Designing an antibody against a DUF2007 domain

How can one antibody suit both oily and charged side chains on the same surface? This site on a DUF2007 domain-containing protein from Bacteroidota poses that problem, with a partly hydrophobic helix and loop beside strands bearing lysine and arginine.

Target sequence: MAADELIHIYSGSFLNAQFVANVLDENNIKCMVKDDYQNSIIAGWVSPGSENSVRVFVAKKDVEAAKEVIKNARD

Starting antibody Fv: VH: EVQLVQSGAEVKKPGSSVKVSCKASGYTDNDYYSHWVRQAPGQSLEWIGYIDALTGKTDYNQKFKNRATLTVDNPTNTAYMELSSLRSEDTAFYYCVNVRLAHNYWGQGTLVTVSS VL: DIQLTQSPSTLSASVGDRVTITCRASESVIDRGYNLLTWFQQKPGKAPKLLMYAATNLYSGVPSRFSGSGSGTEFTLTISSLQPDDFATYYCQQSRGNPISFGQGTKVEVK

Predicted starting complex, target first:
């Protein structure tokens, strides 16, 4: 992933973001999941109201496919 | 190497507004939070609020909610804090604190002096 | 609002002394099992530097003579053997609640 630009496509709770990551994996779309809560603890600045703190990123080339896959899985 | 450079000191009259900039270098993505704090000379720190540079979400200390506006300009990797209806009590050093991954980075501070 | 009270406000010490600073929170700073209590060091004319996160964890690059303890509402920062570089003002900060808030500071100065 270091060579490709990563694009944010989803934010949610831990469980919802994990569901999204699983759906992307089932469709052979690589993603990166960042838990901003844990990182913010280490950095000393937790954002109040961090309930949707887990973020999912995909490579730029996969953004449209990822959005479609997520949309279809939520329907 | 990550650096945050803030705009220069400002002298303002009561009732006016100030906009402090905070330009980040050493990373180009917008996946960070920009917190703003101030410190009156000789006093403790006071949190103003934050902006999530990725989503644009903001949250403010209620004390400042009607006077402070936090924004980002992603193309220039610059965060802004605007404070309106200035009073003498707003005289302070204003700091941006960017939180990216597990790191915190501080700007050098901007002295804003409000005098009547 | 969560208020943080530090003690003492000022502390005179010599190089080599063991220094202890206390921070009391008006309500618990625990969120999801973590103490959201952070310690900062500030020298005159400079921005604060992060020392400790989650009450007890040393931030990267901070000397091991610094340590933190406590949970919930009572916290302590300890410098095991004070060095010349440690004369500064120390702040505790909590980020469990809005507003994020700071203690009034503890100035450690030359005896």
């Amino acid at each position: 992933m270091a060579a490709d630009e990563l694009i944010h496509i989803y934010s949610g709770s831990f469980l919802n973001a994990q569901f999204v990551a699983n759906v992307l994996d089932e469709n052979n779309i690589k993603c990166m999941v960042k838990d901003d809560y844990q990182n913010s603890i280490i950095a000393g600045w937790v954002s109040p109201g961090s309930e949707n703190s887990v973020r999912v990123f995909v490579a730029k080339k996969d953004v449209e496919a990822a959005k479609e896959v997520i949309k279809n899985a939520r329907d | 190497e990550v650096q945050l450079v803030q705009s220069g000191a400002e002298v303002k009259k009561p009732g006016s507004s100030v906009k402090v900039s905070c330009k980040a270098s050493g990373y180009t993505d917008n996946d960070y939070y920009s917190h703003w704090v101030r410190q009156a000379p000789g006093q403790s720190l006071e949190w103003i609020g934050y902006i999530d540079a990725l989503t644009g979400k903001t949250d403010y200390n209620q004390k400042f909610k009607n006077r402070a506006t936090l924004t980002v300009d992603n193309p220039t990797n610059t965060a802004y804090m605007e404070l309106s209806s200035l009073r003498s009590e707003d005289t302070a050093f204003y700091y941006c604190v960017n939180v990216r991954l597990a790191h915190n980075y501080w700007g050098q501070g901007t002295l804003v002096t409000v005098s009547s | 609002d969560i208020q943080l009270t530090q003690s003492p406000s000022t502390l005179s010490a010599s190089v080599g002394d063991r220094v202890t600073i206390t921070c009391r929170a008006s309500e618990s700073v625990i969120d999801r099992g973590y103490n959201l209590l952070t310690w900062f060091q500030q020298k005159p004319g400079k921005a604060p530097k992060l020392l400790m996160y989650a009450a007890t964890n040393l931030y990267s690059g901070v000397p091991s003579r610094f340590s933190g303890s406590g949970s919930g509402t009572e916290f302590t920062l300890t410098i095991s053997s004070l060095q010349p570089d440690d004369f500064a003002t120390y702040y505790c900060q909590q980020s469990r609640g809005n507003p994020i808030s700071f203690g009034q500071g503890t100035k450690v100065e030359v005896k």

The structures, and every verdict on whether binding rises, falls or holds, are computed rather than measured. Numbering is sequential along each chain. Each candidate is made from, and compared with, the best design so far, called the parent sequence.

1. Q: Would adopting heavy-chain D52→S and T55→I with light-chain D31→L and Y34→W improve binding? A: No, a setback is predicted. Heavy-chain S52 lacks aspartate's salt bridge to target R55, and light-chain W34 lacks tyrosine's hydrogen bond to target Q38. New packing against target H8 apparently cannot compensate.

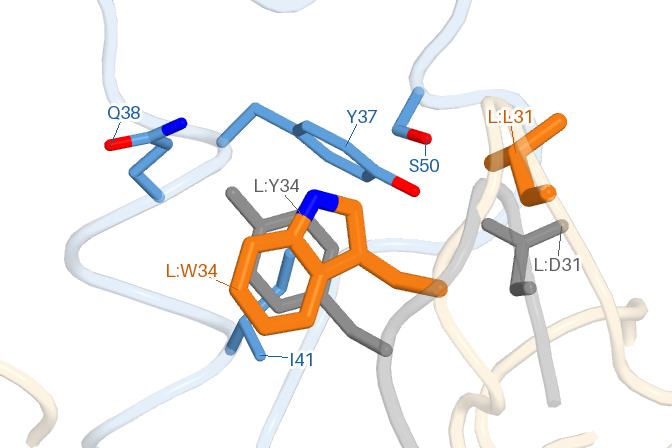
Light-chain Y34→W and D31→L near target Y37, Q38 and I41, with old side chains gray, new ones orange and target residues blue. These views use one predicted model apiece and draw its polar contacts as dashes; the text counts only contacts that most of the models share.

2. Q: Do heavy-chain Y50→A and light-chain R32→F, Y34→I and T38→I leave the target bound more firmly? A: No, far less firmly, as modelled. Light-chain hydrogen bonds to target Q38 and the G44 backbone disappear, since isoleucine has no hydroxyl. The small heavy-chain A50 also loses hold of target S47.

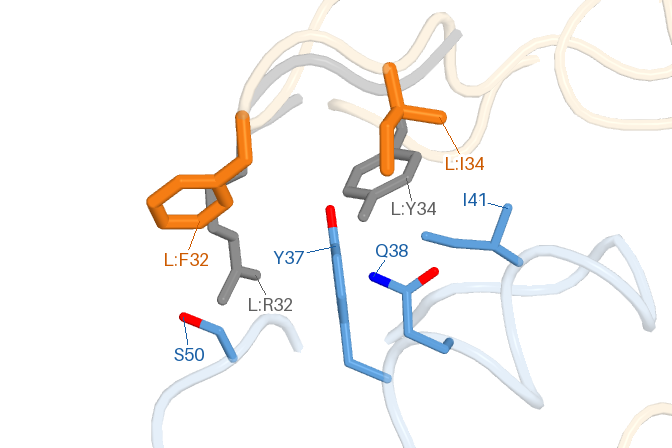
Light-chain Y34→I and R32→F near target Y37, Q38 and I41.

3. Q: Can a candidate with heavy-chain L54→I and T55→E plus light-chain D31→Q and Q93→H out-bind the parent sequence? A: Yes, it is predicted to, and these mutations are kept. Heavy-chain E55 adds a salt bridge to target R55 and a hydrogen bond to target S11, while heavy-chain I54 preserves leucine's contacts. Light-chain Q31 gains a hydrogen bond to target E51, and light-chain H93 trades one to target G44 for packing against target W45. Better charge matching may help, though no mutation is tested alone.

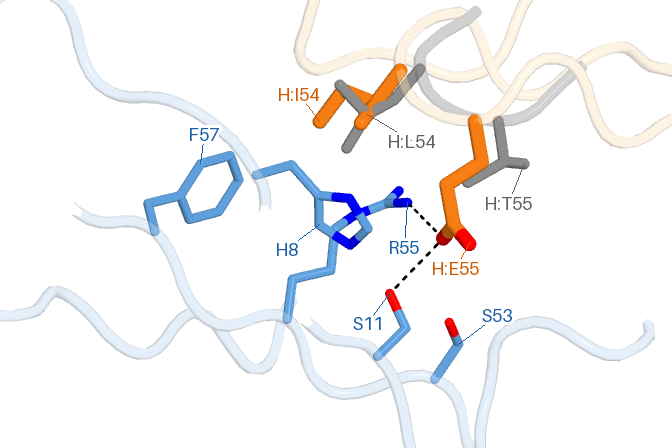
Heavy-chain L54→I and T55→E near target H8, S11, R55 and F57.

4. Q: Should heavy-chain D31→L with light-chain R32→W be considered a gain-of-binding candidate? A: No, it is expected to lose binding. Leucine gives up the salt bridge to target K34. Tryptophan still rests against target Y37 and E51, but without arginine's hydrogen bonds to target E51 and N52.

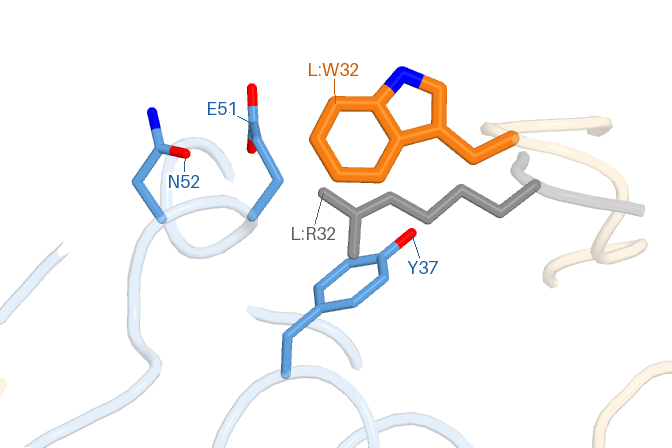
Light-chain R32→W near target Y37, E51 and N52.

5. Q: Does heavy-chain Y33→K with light-chain G97→P impair binding? A: Yes, predicted binding is impaired. Lysine replaces a hydrogen bond to target R55 with a nearby positive charge, which probably repels it. Proline, like glycine, only grazes target P48.

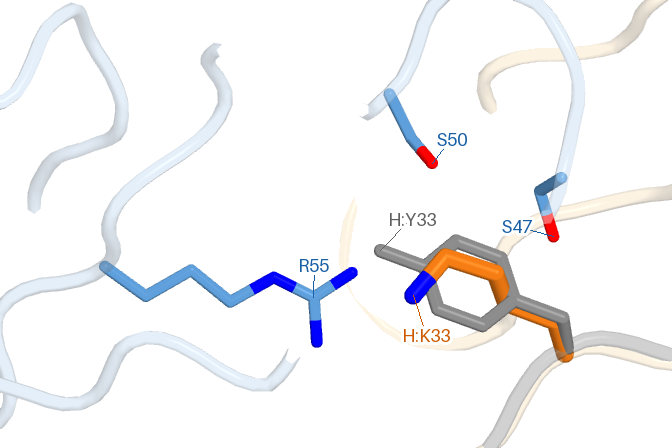
Heavy-chain Y33→K near target S47, S50 and R55.

6. Q: Would switching to heavy-chain V99→I and L101→D improve on the parent sequence? A: Yes, an improvement is predicted, and both carry forward. Aspartate forms a salt bridge with target K34, which leucine only brushed. Isoleucine keeps contact with target W45 and also reaches target S40. Charge pairing, fuller packing or both could be responsible.

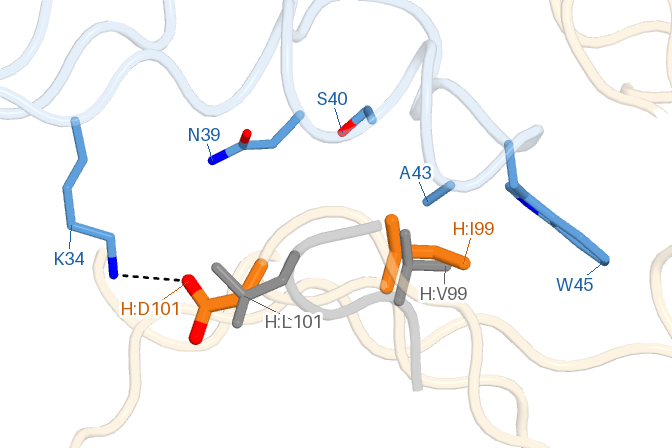
Heavy-chain V99→I and L101→D near target K34, S40 and W45.

7. Q: Is the target held more firmly with heavy-chain D52→T, D59→S and V97→N? A: No, computed binding is much weaker. Threonine forfeits the salt bridge to target R55. Asparagine hydrogen-bonds to target W45, but burying an amide in such oily surroundings may be costly. Heavy-chain position 59 stays peripheral.

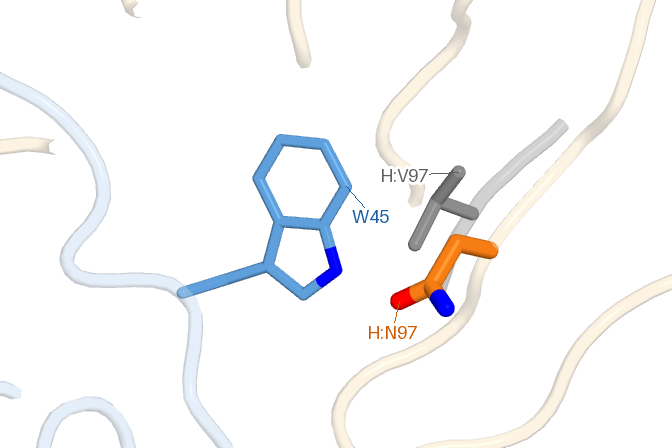
Heavy-chain V97→N near target W45.

8. Q: Can light-chain R32→I with H93→Q out-bind the parent sequence? A: No, it is predicted to fall short. Isoleucine keeps arginine's packing but not its hydrogen bonds to target E51 and N52. Glutamine bonds to the target G44 backbone again, while target W45 loses histidine's packing and a hydrogen bond with heavy-chain H35.

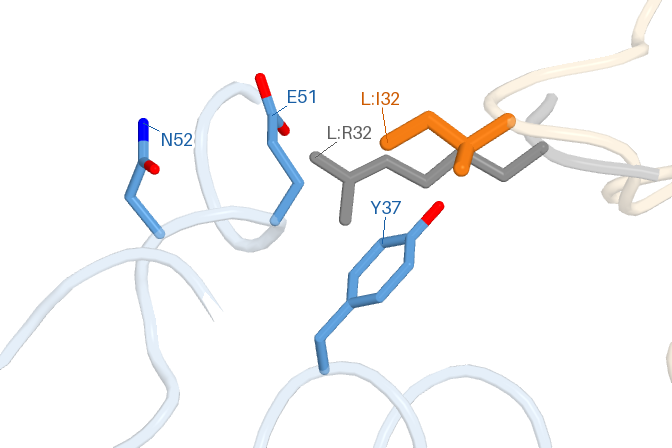
Light-chain R32→I near target Y37, E51 and N52.

9. Q: Does heavy-chain D52→S with light-chain Y34→N, Y53→T and S95→Q count as a gain of binding? A: No, a large loss is predicted. New hydrogen bonds reach the target backbone at I42 and G44. They apparently cannot offset losing a salt bridge to target R55 and hydrogen bonds to target Q38 and V46.

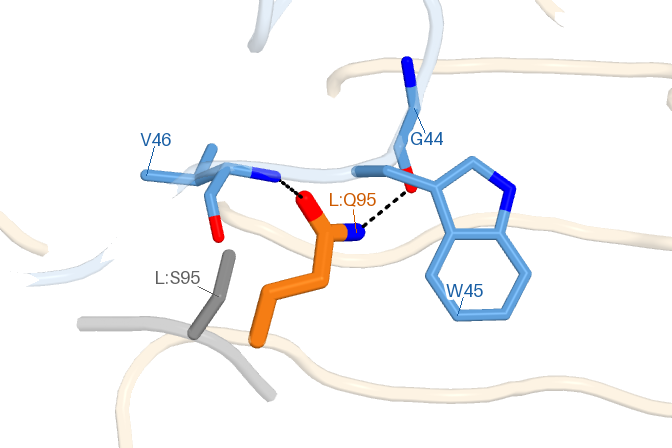
Light-chain S95→Q near target G44, W45 and V46.

10. Q: Does heavy-chain Y33→F with light-chain T56→S and G97→S impair binding? A: No, predicted binding improves, making this the parent sequence. Phenylalanine keeps the ring against target D36, S47 and S50 but drops hydrogen bonds to target S53 and R55. Neither serine makes firm contact, although packing appears elsewhere against target I41 and P48. The contacts do not clearly explain the gain.

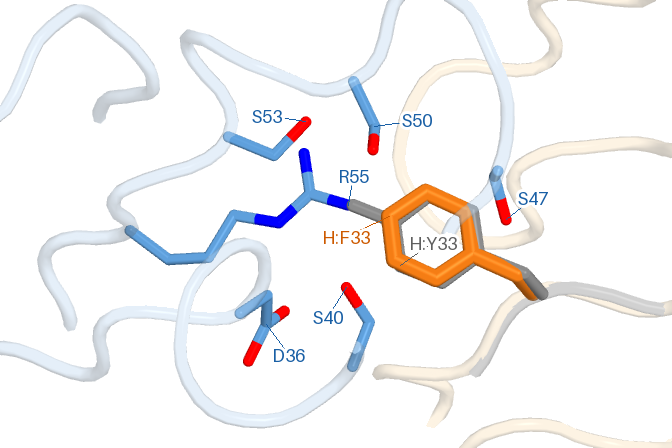
Heavy-chain Y33→F near target D36, S47, S50 and R55.

11. Q: Would taking on heavy-chain D52→T, E55→Q, V97→I and N104→L improve binding? A: No, a major setback is predicted. Neutralizing these acids removes their salt bridges to target R55, a likely cause. Leucine packs against target A43 and W45 but sacrifices asparagine's hydrogen bond to the target backbone.

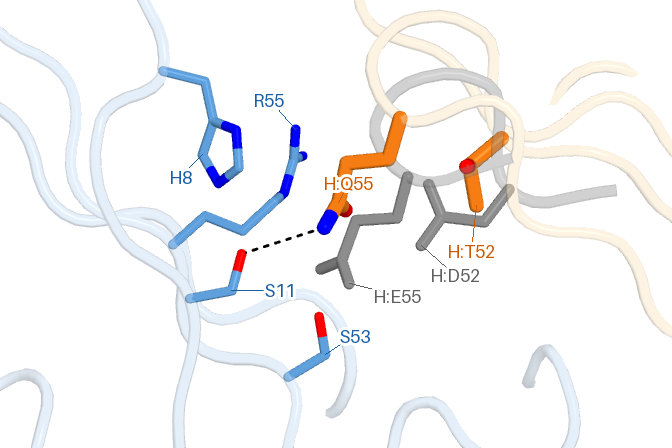
Heavy-chain E55→Q and D52→T near target H8, S11 and R55.

12. Q: Do light-chain L36→Y and S97→Y leave the target bound more firmly? A: No, less firmly, as modelled. Light-chain Y36 hydrogen-bonds to target Y37, but light-chain Q31 loses its bonds to target Y37 and E51, suggesting that the larger ring displaces a neighbor. Light-chain Y97 finds no lasting contact.

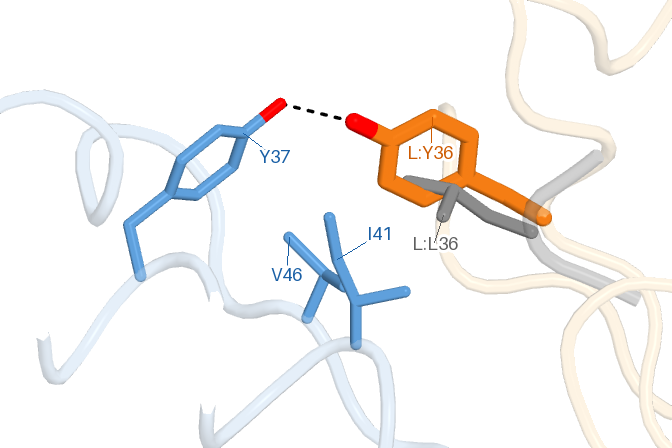
Light-chain L36→Y near target Y37, I41 and V46.

13. Q: Can heavy-chain D31→Y and D59→V with light-chain Q31→M and T38→L out-bind the parent sequence? A: No, predicted binding falls far short. Tyrosine packs broadly but surrenders salt bridges to target K34 and R55. The light-chain mutations remove hydrogen bonds to target Y37, E51 and G44. Bulk seems a poor substitute for these polar pairings.

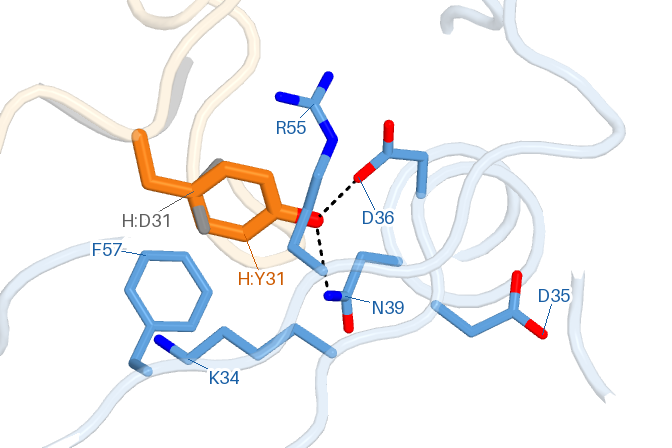
Heavy-chain D31→Y near target K34, D36, R55 and F57.

14. Q: Should heavy-chain F33→Y and I54→L with light-chain H93→Q be considered a gain-of-binding candidate? A: No, it is expected to lose a great deal of binding. These reversions restore hydrogen bonds to target D36, R55 and G44. However, leucine misses target F57 and glutamine leaves target W45, so the lost packing may matter more.

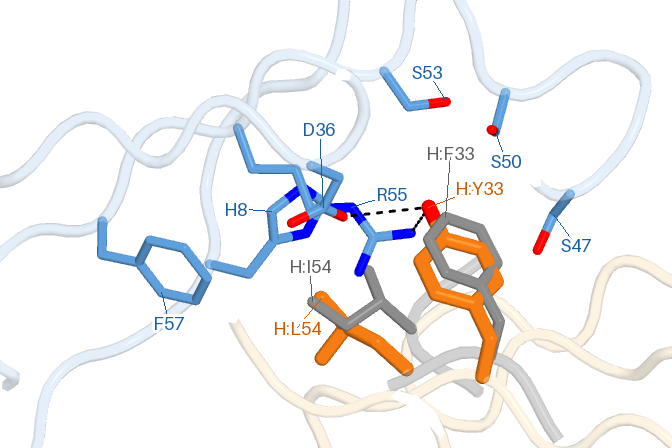
Heavy-chain F33→Y and I54→L near target D36, R55 and F57.

15. Q: Do heavy-chain F33→H and Y50→V impair binding? A: Yes, predicted binding is severely impaired. Histidine only skims the target, and valine loses tyrosine's packing against target S47 and P48, along with its hydrogen bond to the latter's backbone. This loop seems to need larger rings beside it.

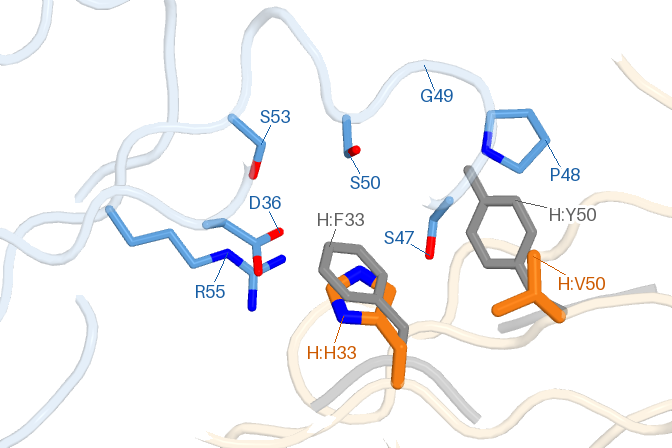
Heavy-chain F33→H and Y50→V near target D36, S47 and P48.

16. Q: Would moving to heavy-chain F33→Q, I54→T and D59→P improve binding? A: No, the predicted setback is large. Glutamine loses packing against target D36 and S50. Threonine hydrogen-bonds to target R55 but leaves target F57, and heavy-chain E55 loses its salt bridge. Proline may also strain the antibody backbone.

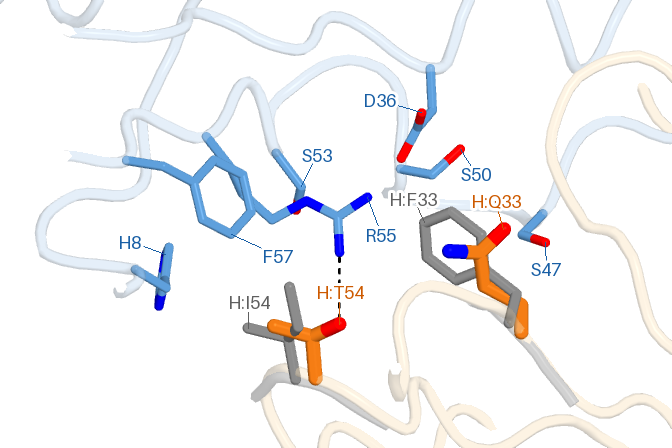
Heavy-chain F33→Q and I54→T near target D36, S47, R55 and F57.

17. Q: Is the target held more firmly with heavy-chain K57→E and light-chain H93→Q? A: No, far less firmly, by prediction. Glutamate cannot donate lysine's hydrogen bond to the target G49 backbone. Target W45 again loses its contacts with light-chain H93 and its hydrogen bond with heavy-chain H35. Either mutation could be responsible.

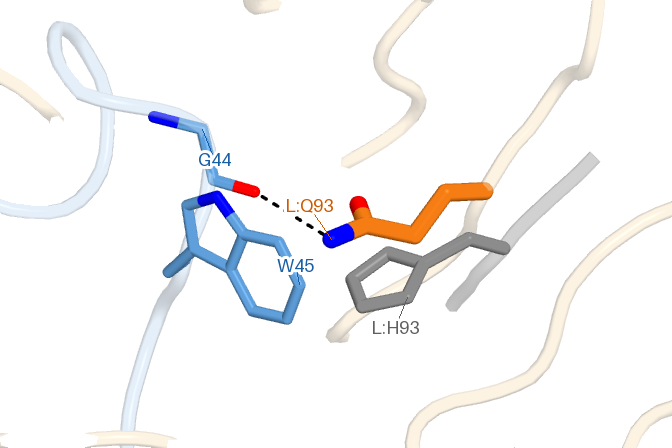
Light-chain H93→Q near target G44 and W45.

The best design overall is candidate 10, predicted to bind far better than the starting antibody. It carries heavy-chain Y33→F, L54→I, T55→E, V99→I and L101→D, with light-chain D31→Q, T56→S, Q93→H and G97→S.

Final sequence: VH: EVQLVQSGAEVKKPGSSVKVSCKASGYTDNDYFSHWVRQAPGQSLEWIGYIDAIEGKTDYNQKFKNRATLTVDNPTNTAYMELSSLRSEDTAFYYCVNIRDAHNYWGQGTLVTVSS VL: DIQLTQSPSTLSASVGDRVTITCRASESVIQRGYNLLTWFQQKPGKAPKLLMYAASNLYSGVPSRFSGSGSGTEFTLTISSLQPDDFATYYCHQSRSNPISFGQGTKVEVK

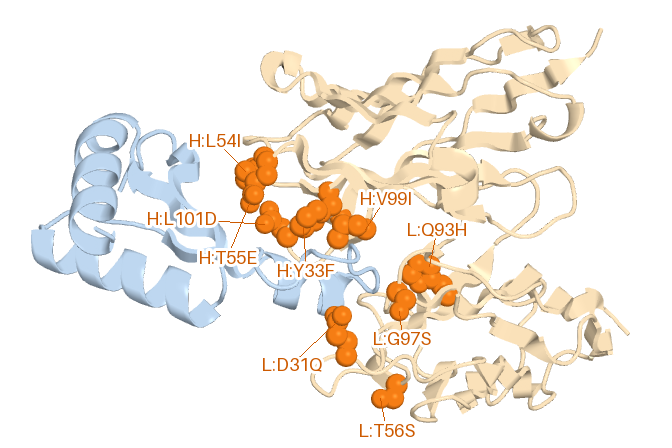
The final complex, with the target pale blue, the antibody pale orange and side chains that differ from the start as orange spheres.

Because mutations come in groups, preferences at single positions are inferences. Facing target K34 and R55, the predictions favor acids at heavy-chain 31, 52, 55 and 101, with heavy-chain I54 against target H8 and F57.

Around target W45, they favor a largely hydrophobic pocket of heavy-chain V37, V97, I99 and W106 and light-chain F40, I100 and F102, completed by histidines at heavy-chain 35 and light-chain 93. Beside target S47, they favor the aromatic rings of heavy-chain F33 and Y50. Along the target's helix and loop, they favor hydrogen-bonding side chains at light-chain Q31, R32, Y34, T38 and S95 and heavy-chain K57 and N104.

The predictions disfavor neutralizing the acids, placing positive charge near target R55, shrinking the aromatic rings, returning light-chain 93 to glutamine, crowding light-chain 36, and trading the light chain's hydrogen bonds for oily bulk.